# A minibinder against a bacterial DUF3842 domain-containing protein

The surface that this binder covers is built from the target's β-strands, the helices that flank them and loops that include its N-terminal segment. It mixes nonpolar side chains and accessible backbone with polar and charged groups. The target is a bacterial DUF3842 domain-containing protein, and the binder is a helical miniprotein of 69 residues.

Target sequence: MRIPLVLVIDGQGGGLGKELIEQVRIYLPAEEFSYTLLACGTNSAATQNMLKSGADLGATGESAIIYNAQKADYILGPAGILSANSLLGELSPAMANSIGSSEAIKYIVPINKCRVRIADDNLPLPQRITDCVKMFVSDFKFMLQNS

Starting binder sequence: MTREERIKRKGRKAARKAIAAGNFTPEELVAMLEAYLEDLKQSDGDEDIIIHTEAGLETAKKLLEEELS

This is the structural model for those sequences.
């Protein structure tokens, strides 16, 4: 029987990843729930920040992210971990490919700095399509007015 | 128990848990932790994190040796 592997991925300073780990430990206390909490940063500072916040293990870099993304049952992180060359270039195409191709369930925190906007997924599909188009149209019209 | 020994115990426990859970073989965990420890030393990593990682690595190596013998 395999105990779940929960992977948190972050870059830059690791601030979002740190908060994710803190919240996971609050709502899934290690004394009450069996899981391994692994922190993988794109850089050493991010990994150290996440490990200090309560992760079981840490590993840094492209190889660690590529390998562990395929082993994880759950992956948490900013929306940028799904996009090649995001996180100011820290997230390589190979990292994004491994994360996106993983069978792990992804729990993504949307943040405005990732150049990705996602329509509310709690609505029926036709409404989600409309909302997506409305966001695009709003941005398009704004750019026309300010160009 | 000293602060340093508490950190070592956490590192050892994390390594044993991850191997017992089937998340990693001993060989896989040794490779991952060696790479991370090298990164920590090259980046002047936090001393407590180094102690934690070293303790985990030593545990993974011991378990690997037991598996091979």
């Amino acid at each position: 029987m395999r105990i779940p592997l929960v992977l948190v991925i972050d870059g830059q300073g690791g601030g979002l990843g740190k908060e994710l780990i803190e919240q996971v430990r609050i709502y899934l206390p290690a004394e009450e729930f069996s899981y391994t909490l692994l922190a993988c940063g794109t850089n050493s500072a991010a990994t150290q920040n996440m490990l200090k916040s309560g992760a079981d293990l840490g590993a840094t870099g492209e190889s660690a992210i590529i390998y562990n993304a395929q082993k994880a049952d759950y992956i948490l992180g900013p929306a940028g971990i799904l996009s090649a060359n995001s996180l100011l270039g820290e997230l390589s195409p190979a990292m994004a490919n491994s994360i996106g191709s993983s069978e792990a369930i992804k729990y993504i925190v949307p943040i405005n700095k990732c150049r990705v906007r996602i329509a509310d997924d709690n609505l029926p599909l036709p409404q989600r399509i409309t909302d997506c188009v409305k966001m695009f149209v709003s941005d398009f019209k704004f750019m026309l007015q300010n160009s | 128990m000293t602060r340093e020994e508490r950190i070592k115990r956490k590192g050892r426990k994390a390594a044993r848990k991850a191997i017992a859970a089937g998340n990693f073989t001993p060989e896989e965990l040794v490779a991952m932790l060696e790479a991370y420890l090298e990164d920590l030393k090259q980046s002047d990593g936090d001393e407590d994190i180094i102690i934690h990682t070293e303790a985990g690595l030593e545990t993974a190596k011991k378990l690997l040796e037991e598996e091979l013998s």

All structures and binding effects here are computed predictions, and experiments might show otherwise. Each mutant is made from the incumbent, the best design up to that point, and is compared with it. Substitutions are always in the binder, and the starting design is the first incumbent.

## The first loop and its flanking helices

N23T alters the loop between binder helices 1 and 2. The asparagine hydrogen-bonds to the target's I3 backbone and to T36, rests against L5, and uses its own backbone to bond to K71. With N23T, the predicted hold of the binder on the target loosens, and the mutant is set aside. No reliable bound structure emerges. Threonine is shorter and branches close to the backbone, so it may be unable to reach the same partners.

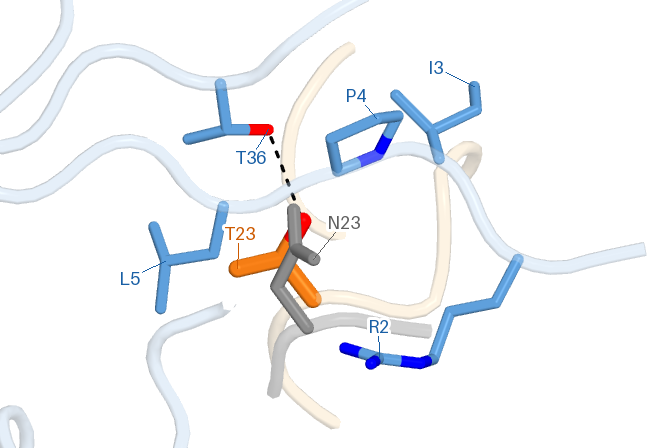
N23T near target R2, I3, P4, L5 and T36, with the old side chain in gray, the new one in orange and target residues in blue. Here and below, any dashes link polar atoms that lie close in one sampled model; the text counts only contacts that most of the models share.

A15V enlarges a helix 1 residue that only grazes the target's L57. In this binder, A15V does not appreciably alter predicted binding, and alanine stays. Valine makes equally scant contact with L57, although the binder's F24 now touches target L5. The position probably lies too far toward the margin for added bulk to count.

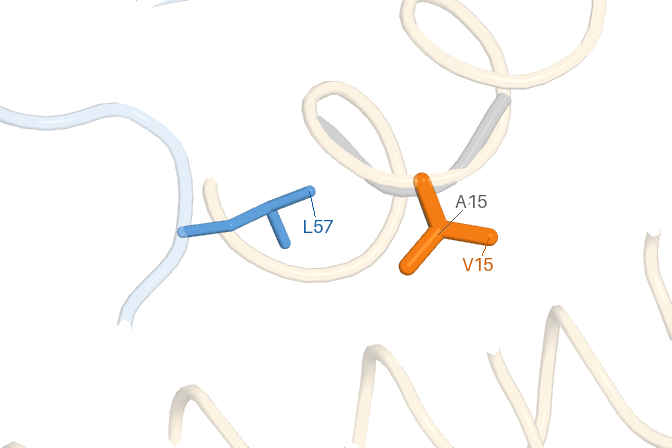
A15V beside target L57.

E28L replaces a helix 2 glutamate that lies against the target's Y67, hydrogen-bonds to it and forms a salt bridge with K71. Due to E28L, the modelled interaction is undermined, so the incumbent stands. The mutant's placement on the target is uncertain. Leucine can supply neither the hydrogen bond nor the charge pair, which suggests that nonpolar contact is not enough here.

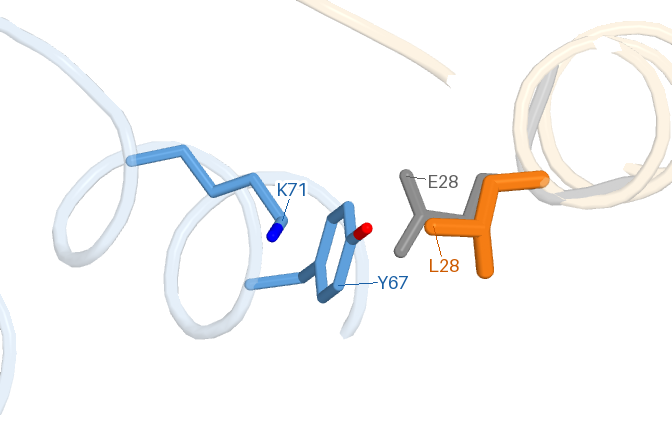
E28L with target Y67 and K71.

## Along the target helix from S44 to K52

I49Y changes a helix 3 isoleucine nestled against the target's Q48, L51 and K52. With I49Y, the binder's grip is predicted to loosen, and isoleucine is retained. The model cannot settle on a bound arrangement. A long, rigid aromatic side chain may fit poorly where a compact aliphatic one meets the face of this helix.

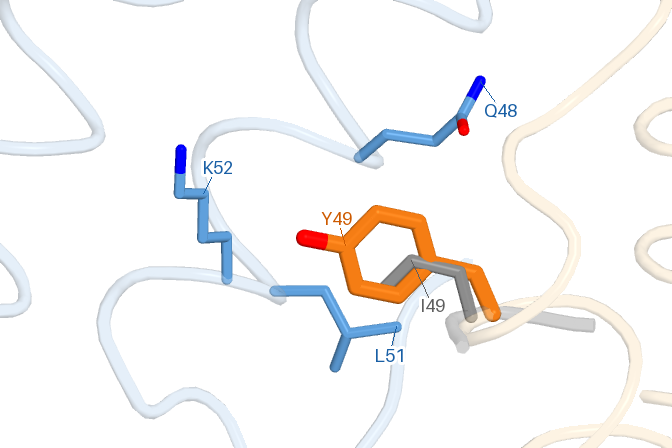
I49Y with target Q48, L51 and K52.

D46Q falls in the loop leading into helix 3. The aspartate lies against the target's K52 and forms a salt bridge with it, while its backbone hydrogen-bonds to Q48. In this binder, D46Q reduces predicted binding and is not adopted. There is no dependable complex to inspect, but loss of the negative charge opposite K52 is a plausible cause. Aspartate may also help shape the loop.

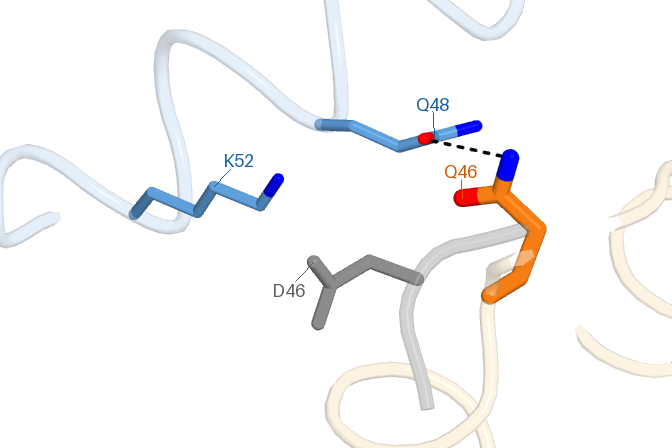
D46Q with target Q48 and K52.

D39Q lengthens and neutralizes a helix 2 residue that hydrogen-bonds to the target's S44 and touches T60. The computed interaction is essentially undisturbed by D39Q, and the incumbent stays. Glutamine still touches T60 and bonds to its backbone in place of S44. Elsewhere, binder S43 loses its bond to target S44, while binder Y36 gains contact with L51. These exchanges may roughly cancel.

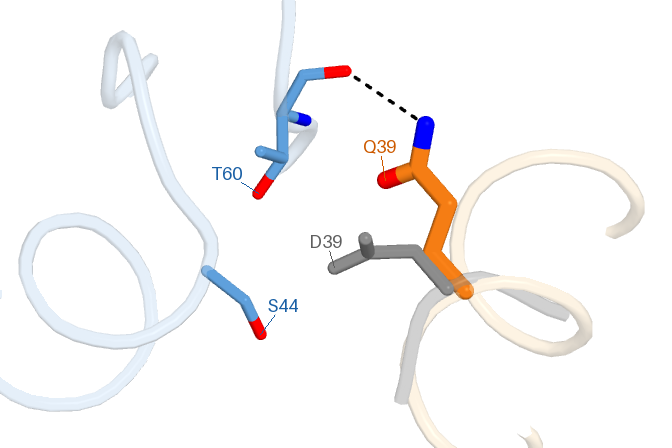
D39Q with target S44 and T60.

D39S shortens the same aspartate, the neighbor of target S44 and T60. With D39S, the predicted hold is about the same, and aspartate is again kept. Serine scarcely reaches either target residue. Since both a longer and a shorter neutral side chain are tolerated, neither the charge nor the bond to S44 appears to contribute much.

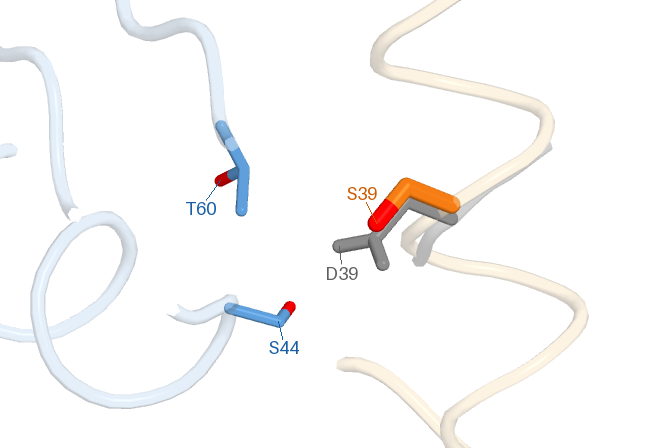
D39S with target S44 and T60.

## The loop facing the target's N-terminus and K71

N23H returns to the asparagine that links the target's I3, L5, T36 and K71. In this binder, N23H leaves expected binding much as it was, and is not carried forward. Histidine preserves the hydrogen bonds and the L5 contact, and also leans on I3. Its ring nitrogens can mimic the polar atoms of an asparagine amide, which may explain why it is accommodated where threonine is not.

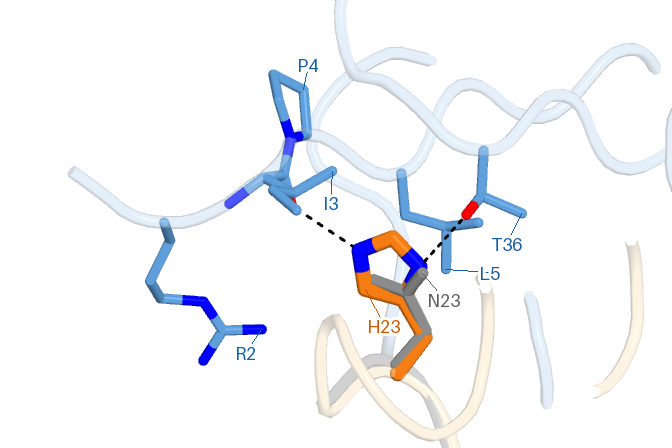
N23H near target R2, I3, P4, L5 and T36.

F24L exchanges the next loop residue, whose ring lies against the target's N68 and K71, for an aliphatic one. Due to F24L, the predicted interaction is undermined, and phenylalanine remains. No trustworthy binding mode is found. Leucine is also hydrophobic, so the size or flat shape of the ring is probably what matters.

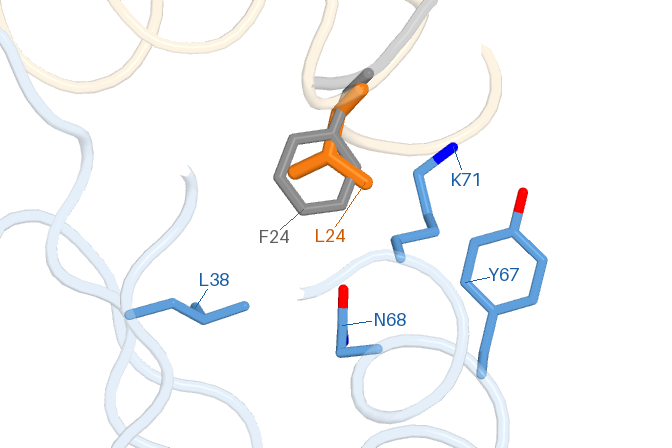
F24L among target L38, Y67, N68 and K71.

G22Y adds a large side chain at a loop glycine that just brushes the target's R2. With G22Y, the modelled hold is effectively unchanged, so glycine stays. Tyrosine finds room against target M1. Chain ends are often mobile, and contact with one may offer little stabilization.

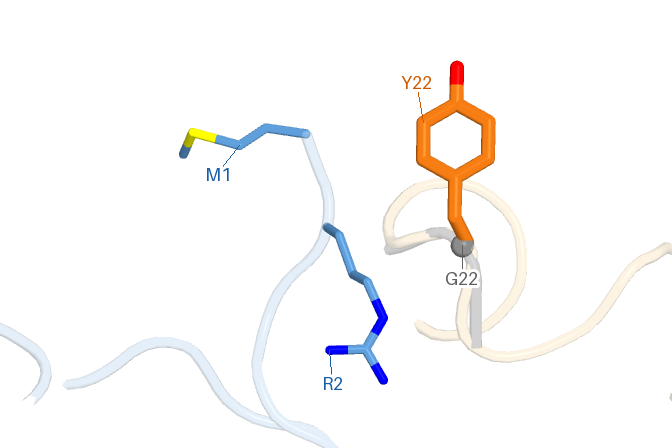
G22Y beside target M1 and R2.

F24S swaps the ring beside target N68 and K71 for a small polar side chain. In this binder, F24S reduces computed binding and is dropped. As with leucine, the bound position cannot be assigned with confidence. The two results are consistent with a need for a broad aromatic face against this target helix.

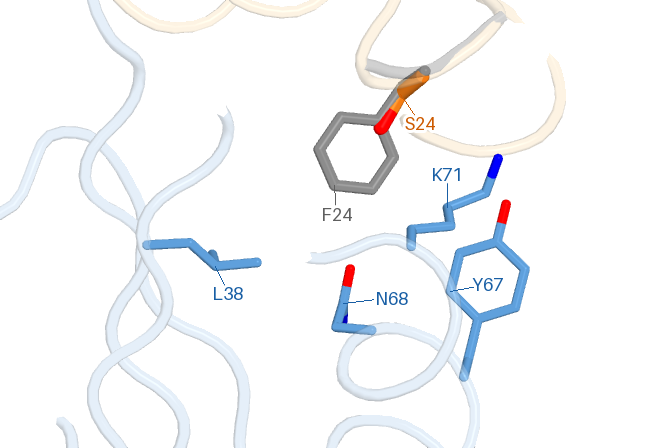
F24S among target L38, Y67, N68 and K71.

## Helix 2 and the loop before it

Y36F removes the hydroxyl from a helix 2 tyrosine that sits on the target's T47, G58, A59 and T60. Due to Y36F, the predicted interaction is greatly reinforced, and this mutant becomes the incumbent. Phenylalanine keeps T47, G58 and A59, leaves T60 and picks up L51, while binder M32 gains contact with target L57. The tyrosine shows no hydrogen bond to the target, so removing its hydroxyl probably avoids the cost of burying an unpaired polar group and lets the ring settle toward L51.

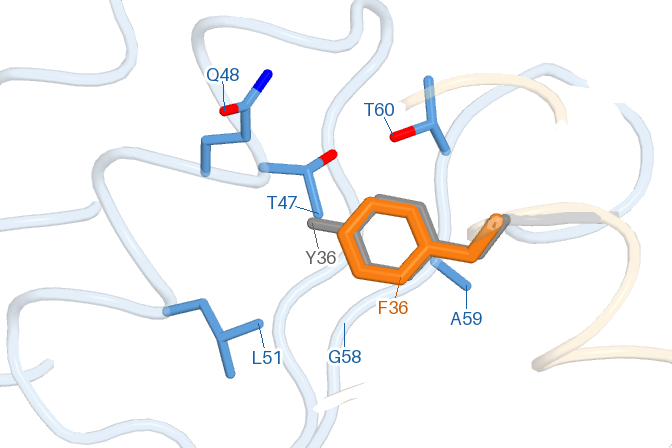
Y36F among target T47, Q48, L51, G58, A59 and T60.

E28R, made on the Y36F incumbent, reverses the charge of the glutamate paired with target Y67 and K71. With E28R, the binder's hold is expected to loosen, and glutamate is kept. Arginine touches Y67 but has neither the hydrogen bond nor the salt bridge. Binder N23 and F24 both lose touch with K71, and M32 with L57. Repulsion may displace K71, and together with the leucine result this points to a need for an acidic partner.

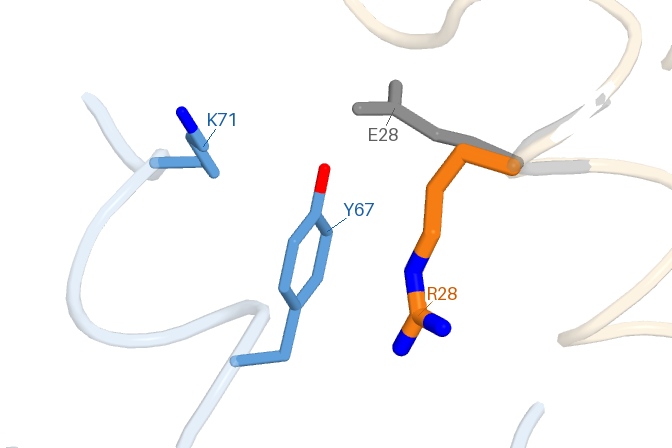
E28R with target Y67 and K71.

N23E places an acid at the loop asparagine that bonds to the target's I3, T36 and K71 and touches L5. In this binder, N23E sharply reduces predicted binding, so the Y36F design stands. Glutamate retains the contacts with L5, T36 and K71 but loses the bond to the I3 backbone. Binder M32 also parts from L57, and binder K17 moves away from the like-charged target R25. Unlike asparagine and histidine, a carboxylate cannot donate a hydrogen bond, and its charge may be costly to bury beside L5.

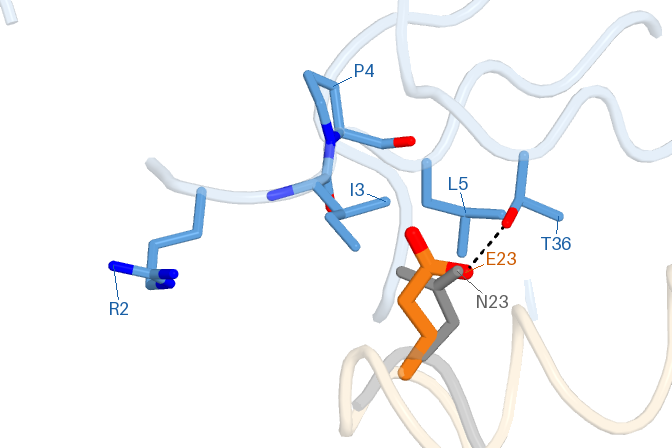
N23E near target R2, I3, P4, L5 and T36.

L40S trims a helix 2 leucine that rests on the target's Q48. Due to L40S, the modelled interaction is undermined, and leucine is retained. Serine makes only glancing contact with S44 and Q48. Leucine likely covers the nonpolar stem of the glutamine, and it also favors a helix more than serine does.

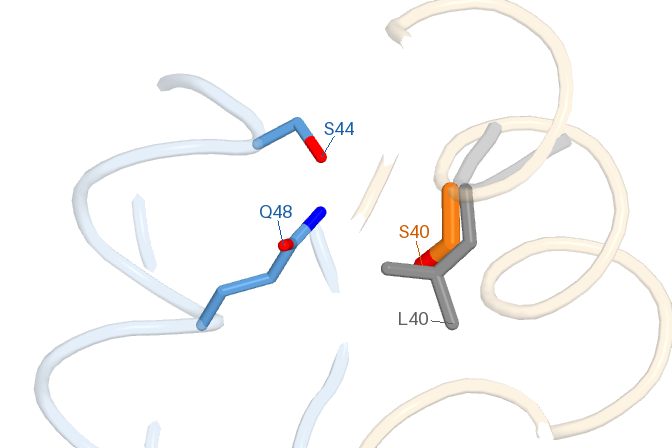
L40S with target S44 and Q48.

## Where helix 1 meets the loop

A21G removes the methyl group of a helix 1 alanine that, in the incumbent, presses against the target's I3. With A21G, the predicted hold tightens markedly, and the double mutant A21G/Y36F becomes the incumbent. Glycine makes a backbone-to-backbone hydrogen bond with I3, which alanine makes in the starting design but not in the Y36F design. Binder K17 also gains contact with target I3 and Y35. Glycine's small size and conformational freedom may let this end of the helix approach the target more closely.

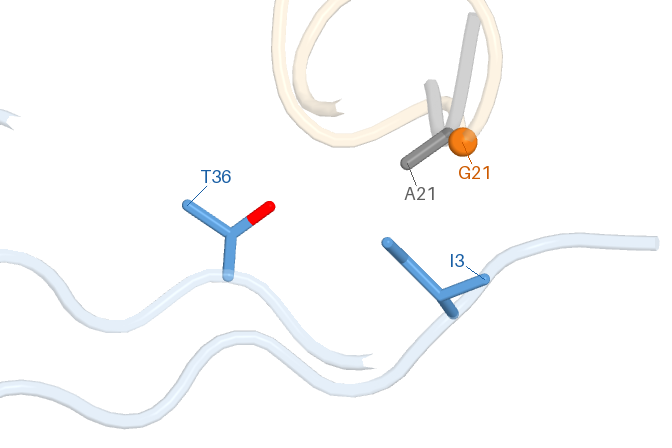
A21G with target I3 and T36.

F24Y adds a hydroxyl to the loop phenylalanine, which in the A21G/Y36F incumbent rests on the target's K71. In this binder, F24Y makes no clear difference to predicted binding and is not taken up. Tyrosine keeps the K71 contact, adds one with Y67 and hydrogen-bonds to N68, though these additions bring no evident benefit. Its tolerance, unlike that of leucine or serine, supports the view that the aromatic ring is the essential feature.

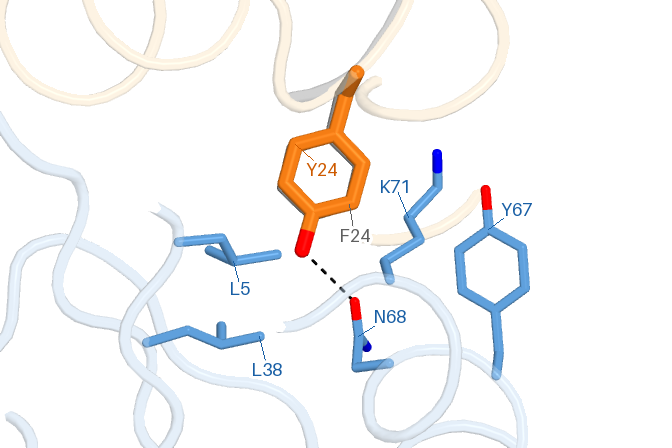
F24Y among target L5, L38, Y67, N68 and K71.

## What the target asks of a binder

The best design overall is A21G/Y36F. It is predicted to bind far better than the starting design, and its interface is modelled with confidence.

Final binder sequence: MTREERIKRKGRKAARKAIAGGNFTPEELVAMLEAFLEDLKQSDGDEDIIIHTEAGLETAKKLLEEELS

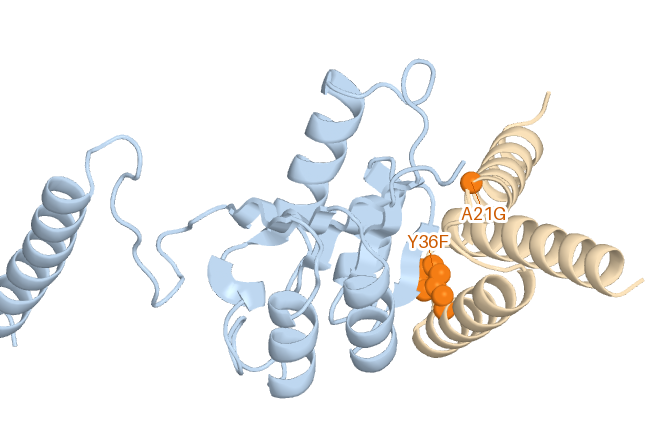
The final complex, with the target in pale blue, the binder in pale orange and the substituted positions 21 and 36 as orange spheres.

The predictions favor a nonpolar center, with phenylalanine rather than tyrosine at binder position 36 against target T47, L51, G58 and A59. Binder M32 lies alongside on L38, L57 and A59, though it is not itself varied. Near the target's N-terminus, they favor glycine at position 21 and a neutral hydrogen-bonding side chain, asparagine or histidine, at 23.

The target's lysines appear to want acidic partners, binder E28 for K71 and binder D46 for K52. Position 24 needs an aromatic ring against K71, either phenylalanine or tyrosine. The target helix bearing Q48 and L51 is best served, among the residues tried, by the aliphatic L40 and I49 of the binder. Positions 15, 22 and 39 tolerate the substitutions tested but gain nothing from them.

The changes to avoid, on these predictions, are losing either acid, removing the ring at 24, placing threonine or especially glutamate at 23, shrinking 40 to serine and enlarging 49 to tyrosine. The large predicted gains both come from removing a small group, so close fit appears to matter more on this surface than added bulk.